Interviewer: The target is N-(5'-phosphoribosyl)anthranilate isomerase from Rhodobacterales, possibly just one domain of it.

Target sequence: MTQLRPVTANDQWLNQIFAAKSVQTGGVVRRQVEDVDRKIGRAALELEVRRRGFHLVEAGGQYIVICTRAPLRVLV

Starting nanobody, numbered sequentially along the chain: QVQLVESGGGLAQAGGSLRLSCAASGRISSSDDMAWFRQPPGKEREFVAAGLWDDGFTYYADSVKGRFTISRDNAKNTVYLQMNSLKPEDTAVYYCAALRPGASILSRSENYWGQGTQVTVSS

Folding the sequences together gives this model.
């Protein structure tokens, strides 16, 4: 019965992560672990990031998406 | 041009099992990943499981990990969700999706979605 194209809060929230100018320019998007886990879950974010070829790290209570397909090198 | 048809839903008792099927017809790209989502009563659609064709990886929501298994039959262009140790919290309409490259996994307009199949788990 929900055959219309609804824009849900979680749909909008996830789309905003990857619609940001940082994604278009190879930048960084940060989200609180608590917000991600509550709204969509870690696994959904992991799936989304992997499908885009980006990188996902967790630090300081945040998930950090590094929006480049270039290899990640951790220097420290 | 893509049609996804879910089947296998129904009523189950807590601790029981069900197997959902999702048959895909029409033009499906070999790079389209297949996934299961569900919408519990009064809640937004949530991710359940996905299989990535190119990587060979599977992903599961924490709430179903160890109980649900996604698999596929390449010859039949069909994806399955084996649901074991069912709980009342698993009650939902289950949707199959073909995830388009570059699309957000929750996108109603960019991805292909089935009509859904009801799963009801009683205690």
């Amino acid at each position: 019965m929900t055959q219309l194209r609804p824009v849900t809060a979680n749909d909008q929230w996830l789309n905003q992560i990857f619609a940001a100018k940082s994604v278009q320019t190879g930048g960084v998007v940060r989200r609180q672990v608590e917000d991600v886990d509550r709204k969509i879950g870690r696994a959904a974010l992991e799936l989304e990031v992997r499908r885009r070829g980006f990188h996902l790290v967790e630090a300081g209570g945040q998930y950090i998406v590094i929006c480049t397909r270039a290899p990640l090198r951790v220097l420290v | 041009q893509v049609q996804l048809v879910e089947s296998g839903g129904g009523l189950a008792q807590a601790g029981g099992s069900l197997r959902l099927s999702c048959a895909a017809s029409g033009r499906i790209s070999s790079s389209d990943d297949m996934a299961w989502f569900r919408q519990p009563p009064g809640k937004e659609r949530e991710f359940v499981a996905a299989g990535l064709w190119d990587d060979g990886f599977t992903y599961y929501a924490d709430s179903v990990k160890g109980r649900f298994t996604i698999s596929r039959d390449n010859a039949k262009n069909t994806v399955y969700l084996q649901m074991n140790s069912l709980k009342p919290e698993d009650t939902a309409v289950y949707y199959c999706a073909a995830l388009r490259p570059g699309a957000s996994i929750l996108s109603r307009s960019e991805n292909y979605w089935g009509q859904g199949t009801q799963v009801t788990v009683s205690s």

Designer: All structures and binding outcomes here are computed predictions, not laboratory measurements.

Interviewer: What does L106→F do in the nanobody's CDR3?

Designer: It is predicted to strengthen binding, making this the best design so far. Leucine lies against target D11 and L14; phenylalanine keeps those and also reaches N10 and I40. The larger ring probably fills this partly hydrophobic patch better.

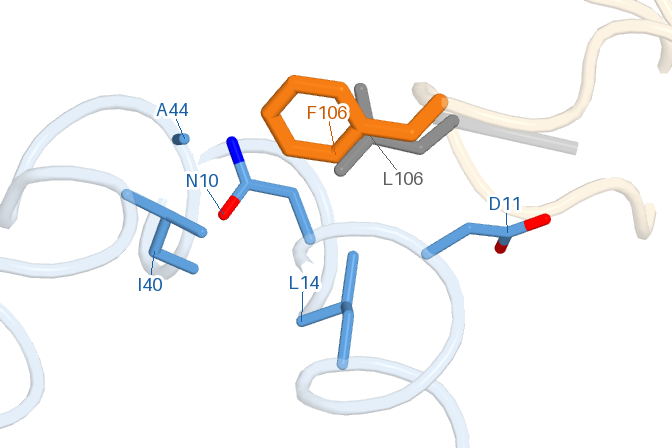
L106→F beside target N10, D11, L14 and I40, with the old side chain gray, the new one orange and target residues blue. The close-ups each come from a single predicted structure, whose polar contacts are dashed; only those that persist from model to model count as bonds in the text.

Interviewer: Keeping F106, what about its neighbor, S107→Y?

Designer: That mutant ranks lower. Serine only grazes target D11, while tyrosine settles against N15. But binder F106 loses target N10 and I40, so the added bulk may displace a more useful ring.

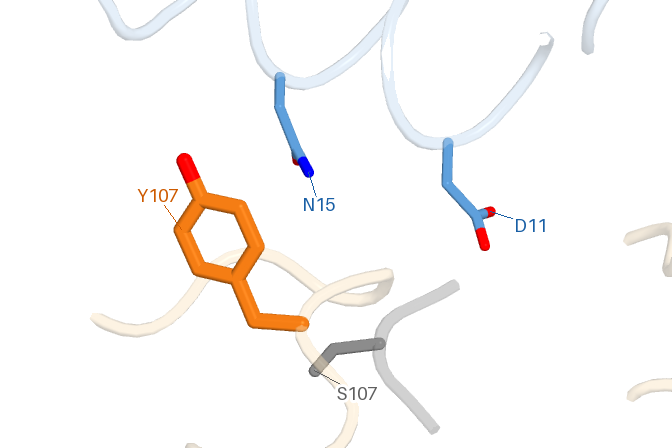
S107→Y with target D11 and N15.

Interviewer: And L52→F/A103→L, in CDR2 and CDR3?

Designer: It ranks far lower, with no reliable binding arrangement. Previously, binder L52 rested on target L47 and R50, and A103's backbone hydrogen-bonded to target R51. Either larger side chain might crowd that helix.

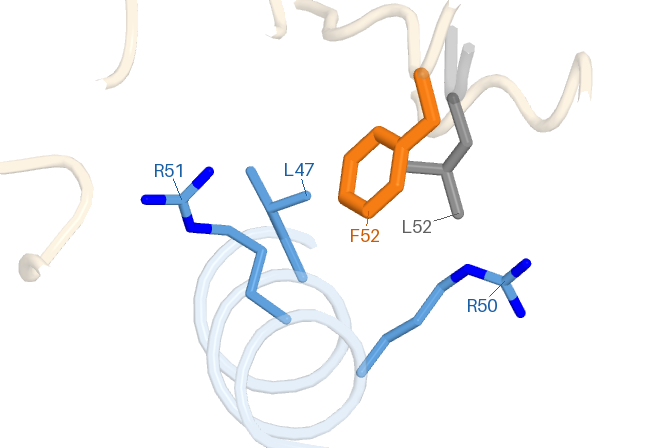
L52→F with target L47, R50 and R51.

Interviewer: How does F106→P/S107→Y fare in CDR3?

Designer: Predicted binding weakens sharply, and the nanobody shifts position. Proline trades phenylalanine's whole patch for target N15, and tyrosine finds no lasting partner. Since S107→Y alone costs less, losing the ring or constraining the backbone probably adds harm.

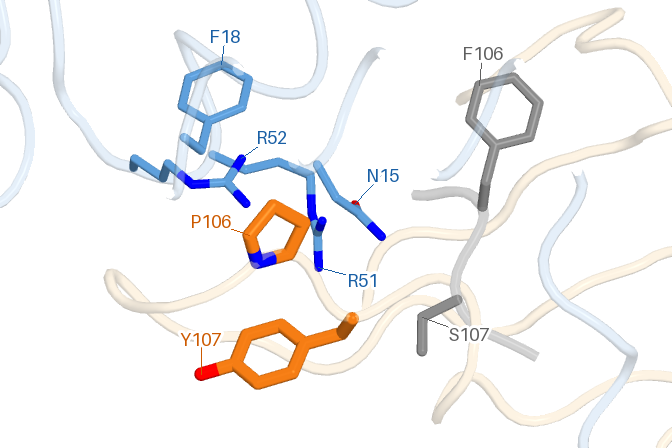
F106→P/S107→Y near target N15, F18, R51 and R52, with the old binder laid onto the new pose.

Interviewer: What about D33→I/L99→R, in CDR1 and CDR3?

Designer: This ranks far lower, and its placement is uncertain. Both original residues hold target R51, D33 by a salt bridge and L99 by packing and a backbone hydrogen bond. Removing a negative charge and adding a positive one plausibly makes the site inhospitable to that arginine.

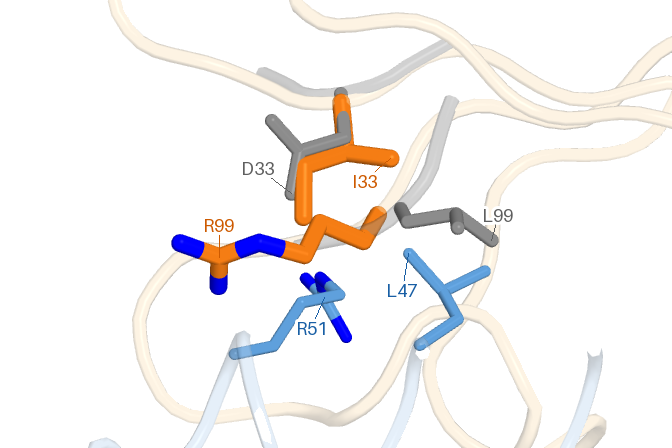
D33→I/L99→R near target L47 and R51, with the mutant laid onto the earlier design's pose.

Interviewer: Back in CDR3, what comes of I105→V/F106→Y?

Designer: It is predicted to weaken binding greatly. Valine keeps isoleucine's backbone hydrogen bond to target E48 but no longer reaches A44. Tyrosine retains target D11, L14 and I40 but loses N10. A shorter side chain and an added hydroxyl could each spoil the fit, though these modest contact changes hardly explain so large a drop.

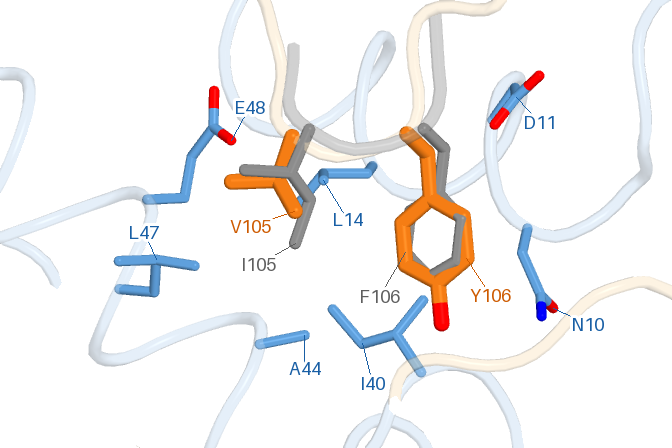
I105→V/F106→Y with target N10, D11, L14, I40, A44, L47 and E48.

Interviewer: And D54→L/R108→Q, in CDR2 and CDR3?

Designer: The rank is essentially unchanged, so the best design so far still carries only L106→F. Neither residue at 54 steadily touches the target. At 108, glutamine meets target R5 where arginine met T8, apparently an even trade along this loop.

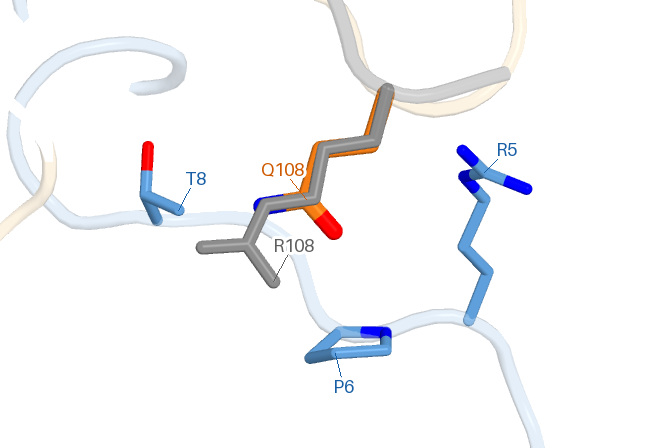
R108→Q with target R5, P6 and T8.

Interviewer: What happens with D55→Q/Y59→F in CDR2?

Designer: Predicted binding stays about the same, and neither swap is kept. Glutamine gives up aspartate's salt bridge to target R50, while phenylalanine covers target E46, L47 and R50 just as tyrosine does. The bridge and the hydroxyl both seem dispensable here, unless their effects cancel.

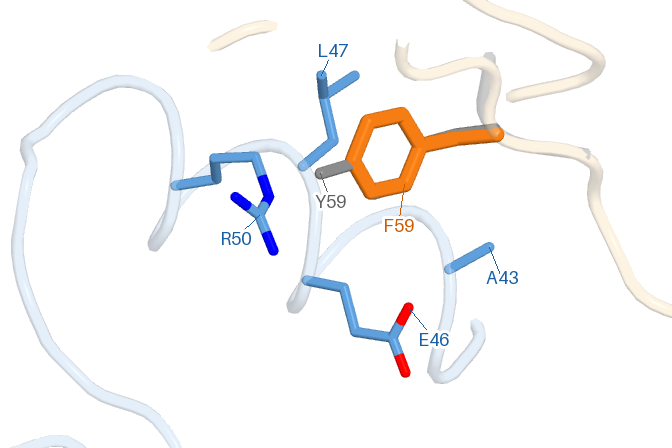
Y59→F with target A43, E46, L47 and R50.

Interviewer: How about F57→R/R108→L, in CDR2 and CDR3?

Designer: The pair ranks higher and joins the best design so far. Leucine keeps target T8 and adds P6, a good partner for a nonpolar side chain. At 57, a glancing contact with target R50 becomes a like-charge approach, normally unfavorable. However, binder D54 now forms a salt bridge with R50, and F106 reaches target A44. Neither swap can be credited alone.

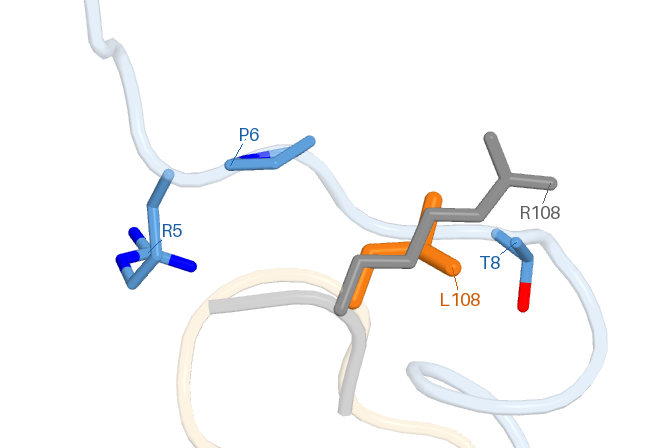
R108→L with target R5, P6 and T8.

Interviewer: On that background, what does I105→L do in CDR3?

Designer: It is predicted to weaken binding. Leucine preserves contact with target A44 and L47 and the backbone hydrogen bond to E48, but stops packing against E48. The two side chains are isomers, which suggests that branching matters against this helix.

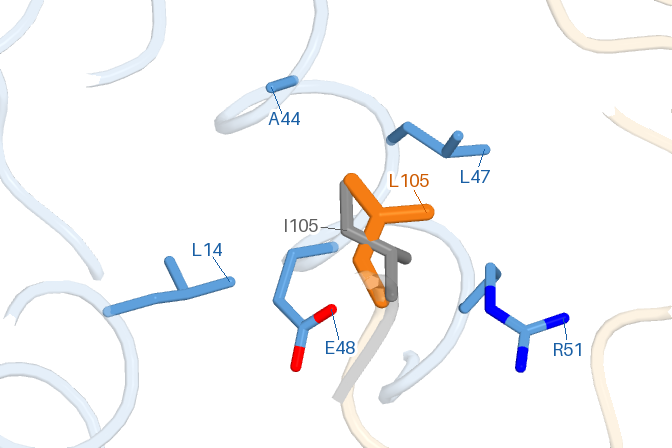
I105→L with target L14, A44, L47, E48 and R51.

Interviewer: And on either side of it, S104→M/F106→H?

Designer: That mutant ranks lower. Methionine exchanges serine's hydrogen bond to target D11 for packing on L14, N15, F18 and E48. Histidine hydrogen-bonds to target N15 but lets go of N10, I40 and A44. The new contacts may not repay putting a smaller, polar ring in that patch.

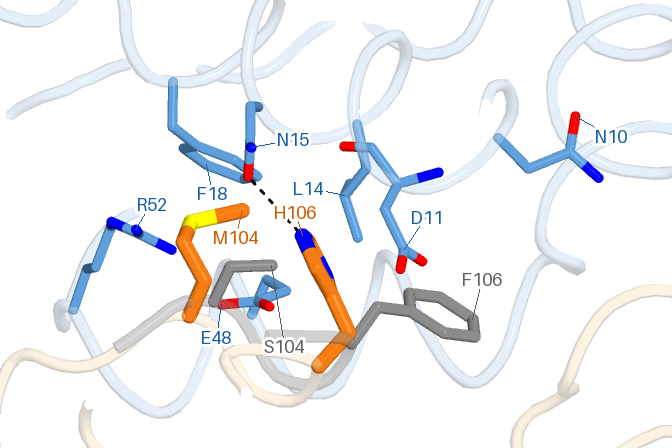
S104→M/F106→H with target N10, D11, L14, N15, F18, E48 and R52.

Interviewer: What about I105→V by itself?

Designer: Predicted binding weakens. Valine again falls short of target A44 while holding L47 and E48, and binder L108 loses target P6. Together with the leucine result, this suggests the site needs both isoleucine's length and its shape.

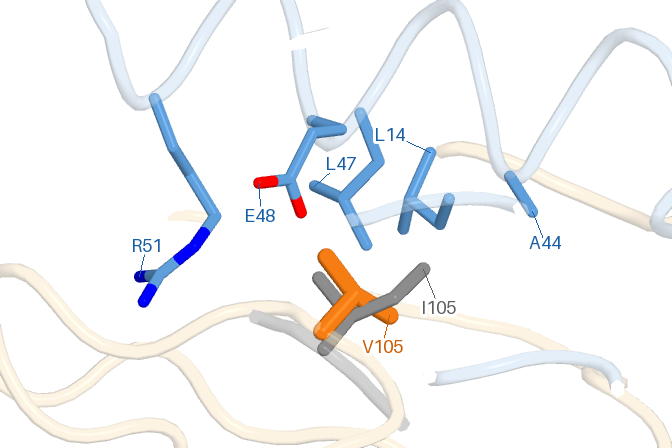
I105→V with target L14, A44, L47, E48 and R51.

Interviewer: What follows from D32→Y/S104→R, in CDR1 and CDR3?

Designer: They are predicted to strengthen binding, and both enter the best design so far. Arginine replaces serine's hydrogen bond to target D11 with a salt bridge and lies along N15, while binder I105 gains target L14. Position 32 has no steady contact either way. Charge pairing is the likelier explanation, but the swaps are not separated.

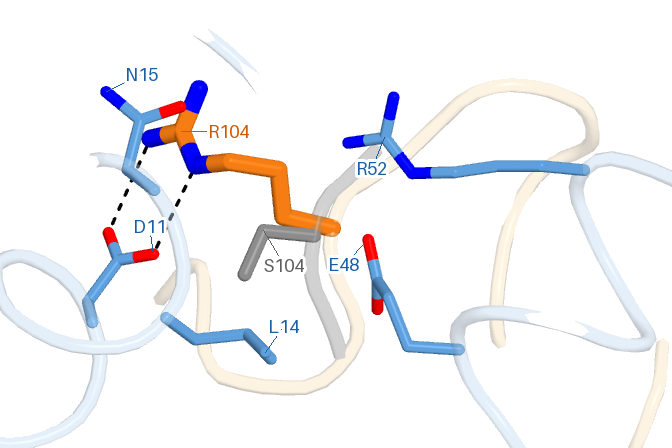
S104→R with target D11, L14, N15, E48 and R52.

Interviewer: And Y59→R/R100→H, in CDR2 and CDR3?

Designer: The mutant ranks far lower, with no dependable pose. Tyrosine had covered target E46, L47 and R50, and R100's backbone had bonded to target R51. Arginine at 59 removes an aromatic surface and may repel target R50; histidine could also disturb the loop.

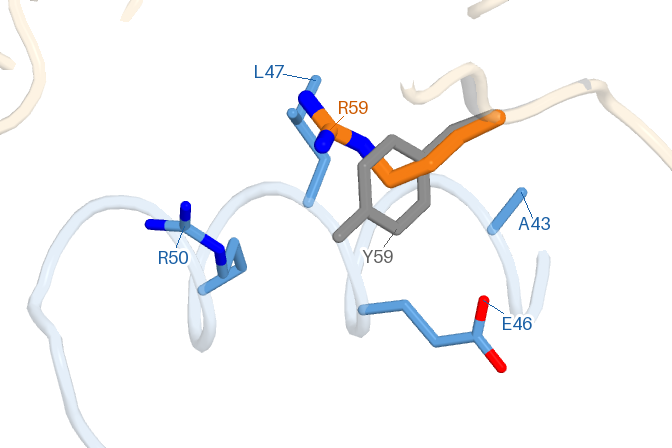
Y59→R near target A43, E46, L47 and R50, with the mutant laid onto the earlier design's pose.

Interviewer: Within CDR3, how does L99→Y/I105→L do?

Designer: Predicted binding is much weaker. Tyrosine still meets target R51, but leucine again loses packing on E48, and binder R104's salt bridge to target D11 disappears. The drop exceeds that of I105→L on the earlier background, so tyrosine's bulk may further unsettle the loop.

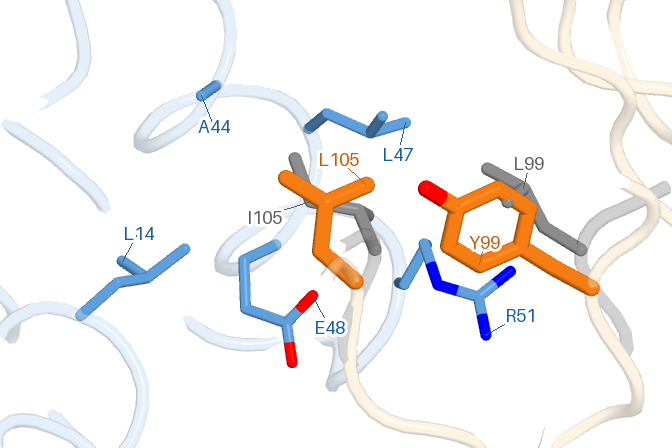
L99→Y/I105→L with target L14, A44, L47, E48 and R51.

Interviewer: What about L52→V/L99→I, in CDR2 and CDR3?

Designer: It ranks lower. Like the leucines they replace, valine touches target R50 and isoleucine touches R51. Nearby, though, binder A50 loses target L47, and I105 stops packing on target E48. Branching closer to the backbone may subtly alter how the loops sit.

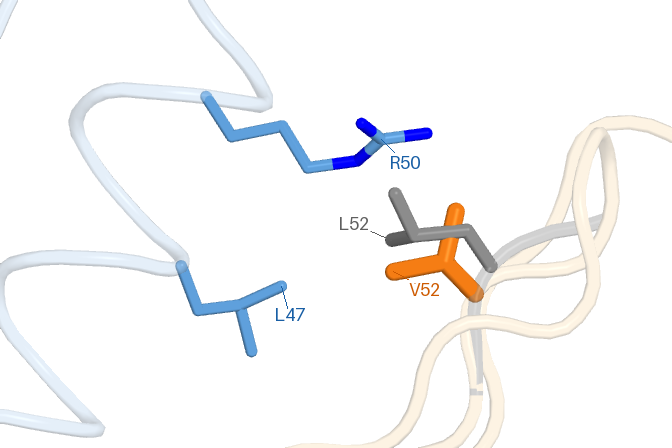
L52→V with target L47 and R50.

Interviewer: And L99→I/G102→D, both in CDR3?

Designer: The pair is predicted to weaken binding severely. The contacts don't explain it: position 99 still lies against target R51, and aspartate, like glycine, only brushes it. The loop might need glycine's backbone freedom, but that swap is not isolated.

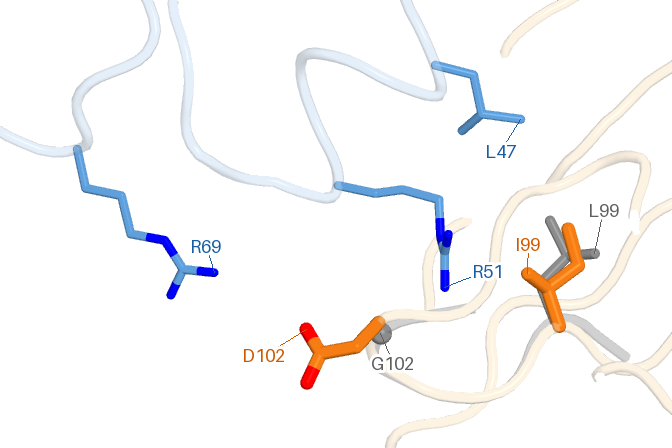
L99→I/G102→D with target L47, R51 and R69.

Interviewer: What does A103→D/I105→F do in the same loop?

Designer: It ranks far lower, and the nanobody moves. Position 103 loses its backbone hydrogen bond to target R51 and merely skims R52 and R69. Phenylalanine leaves isoleucine's site among target L14, A44, L47 and E48 for Q24. The ring may be too large there, or the aspartate may disrupt the loop.

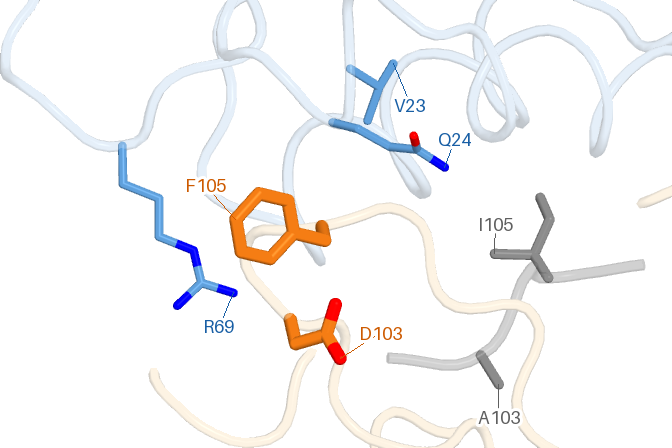
A103→D/I105→F near target V23, Q24 and R69, with the old binder laid onto the new pose.

Interviewer: Which design comes out best overall?

Designer: The one carrying D32→Y/F57→R/S104→R/L106→F/R108→L. It ranks far higher than the start, with a confidently predicted interface.

Its sequence: QVQLVESGGGLAQAGGSLRLSCAASGRISSSYDMAWFRQPPGKEREFVAAGLWDDGRTYYADSVKGRFTISRDNAKNTVYLQMNSLKPEDTAVYYCAALRPGARIFSLSENYWGQGTQVTVSS

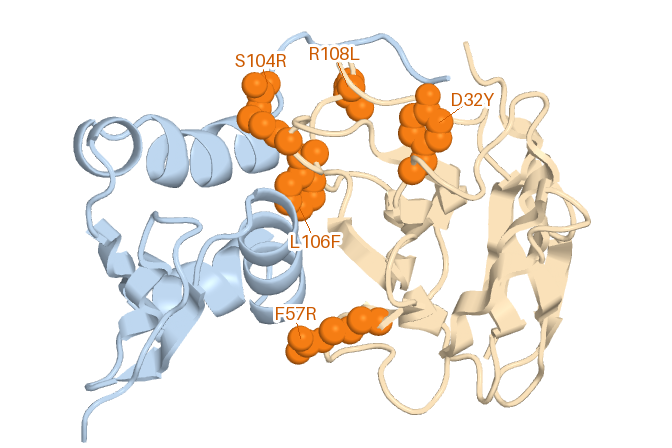
The final complex, with the target pale blue, the binder pale orange and side chains differing from the start as orange spheres.

Interviewer: So what does this target want from a binder?

Designer: The predictions favor a closely fitted CDR3: isoleucine at 105 against target L14, A44, L47 and E48, and phenylalanine at 106 reaching target N10, L14 and I40. With less certainty, because they arrive in paired swaps, they favor arginine at 104 opposite target D11 and leucine at 108 by target T8.

Target R51 is held by binder D33, L99 and the backbones of R100 and A103. Target L47 and R50 are covered by an aromatic ring at 59, helped by binder F47, A50 and L52. Binder D54 and D55 pair with target R50, though each can be replaced in some backgrounds.

The predictions discourage reshaping 105, putting proline or polar rings at 106, and placing tyrosine at 107. Mutants that alter L52, L99, G102 or A103, or put arginine at 59, also rank lower, although always with a second swap that may share the blame.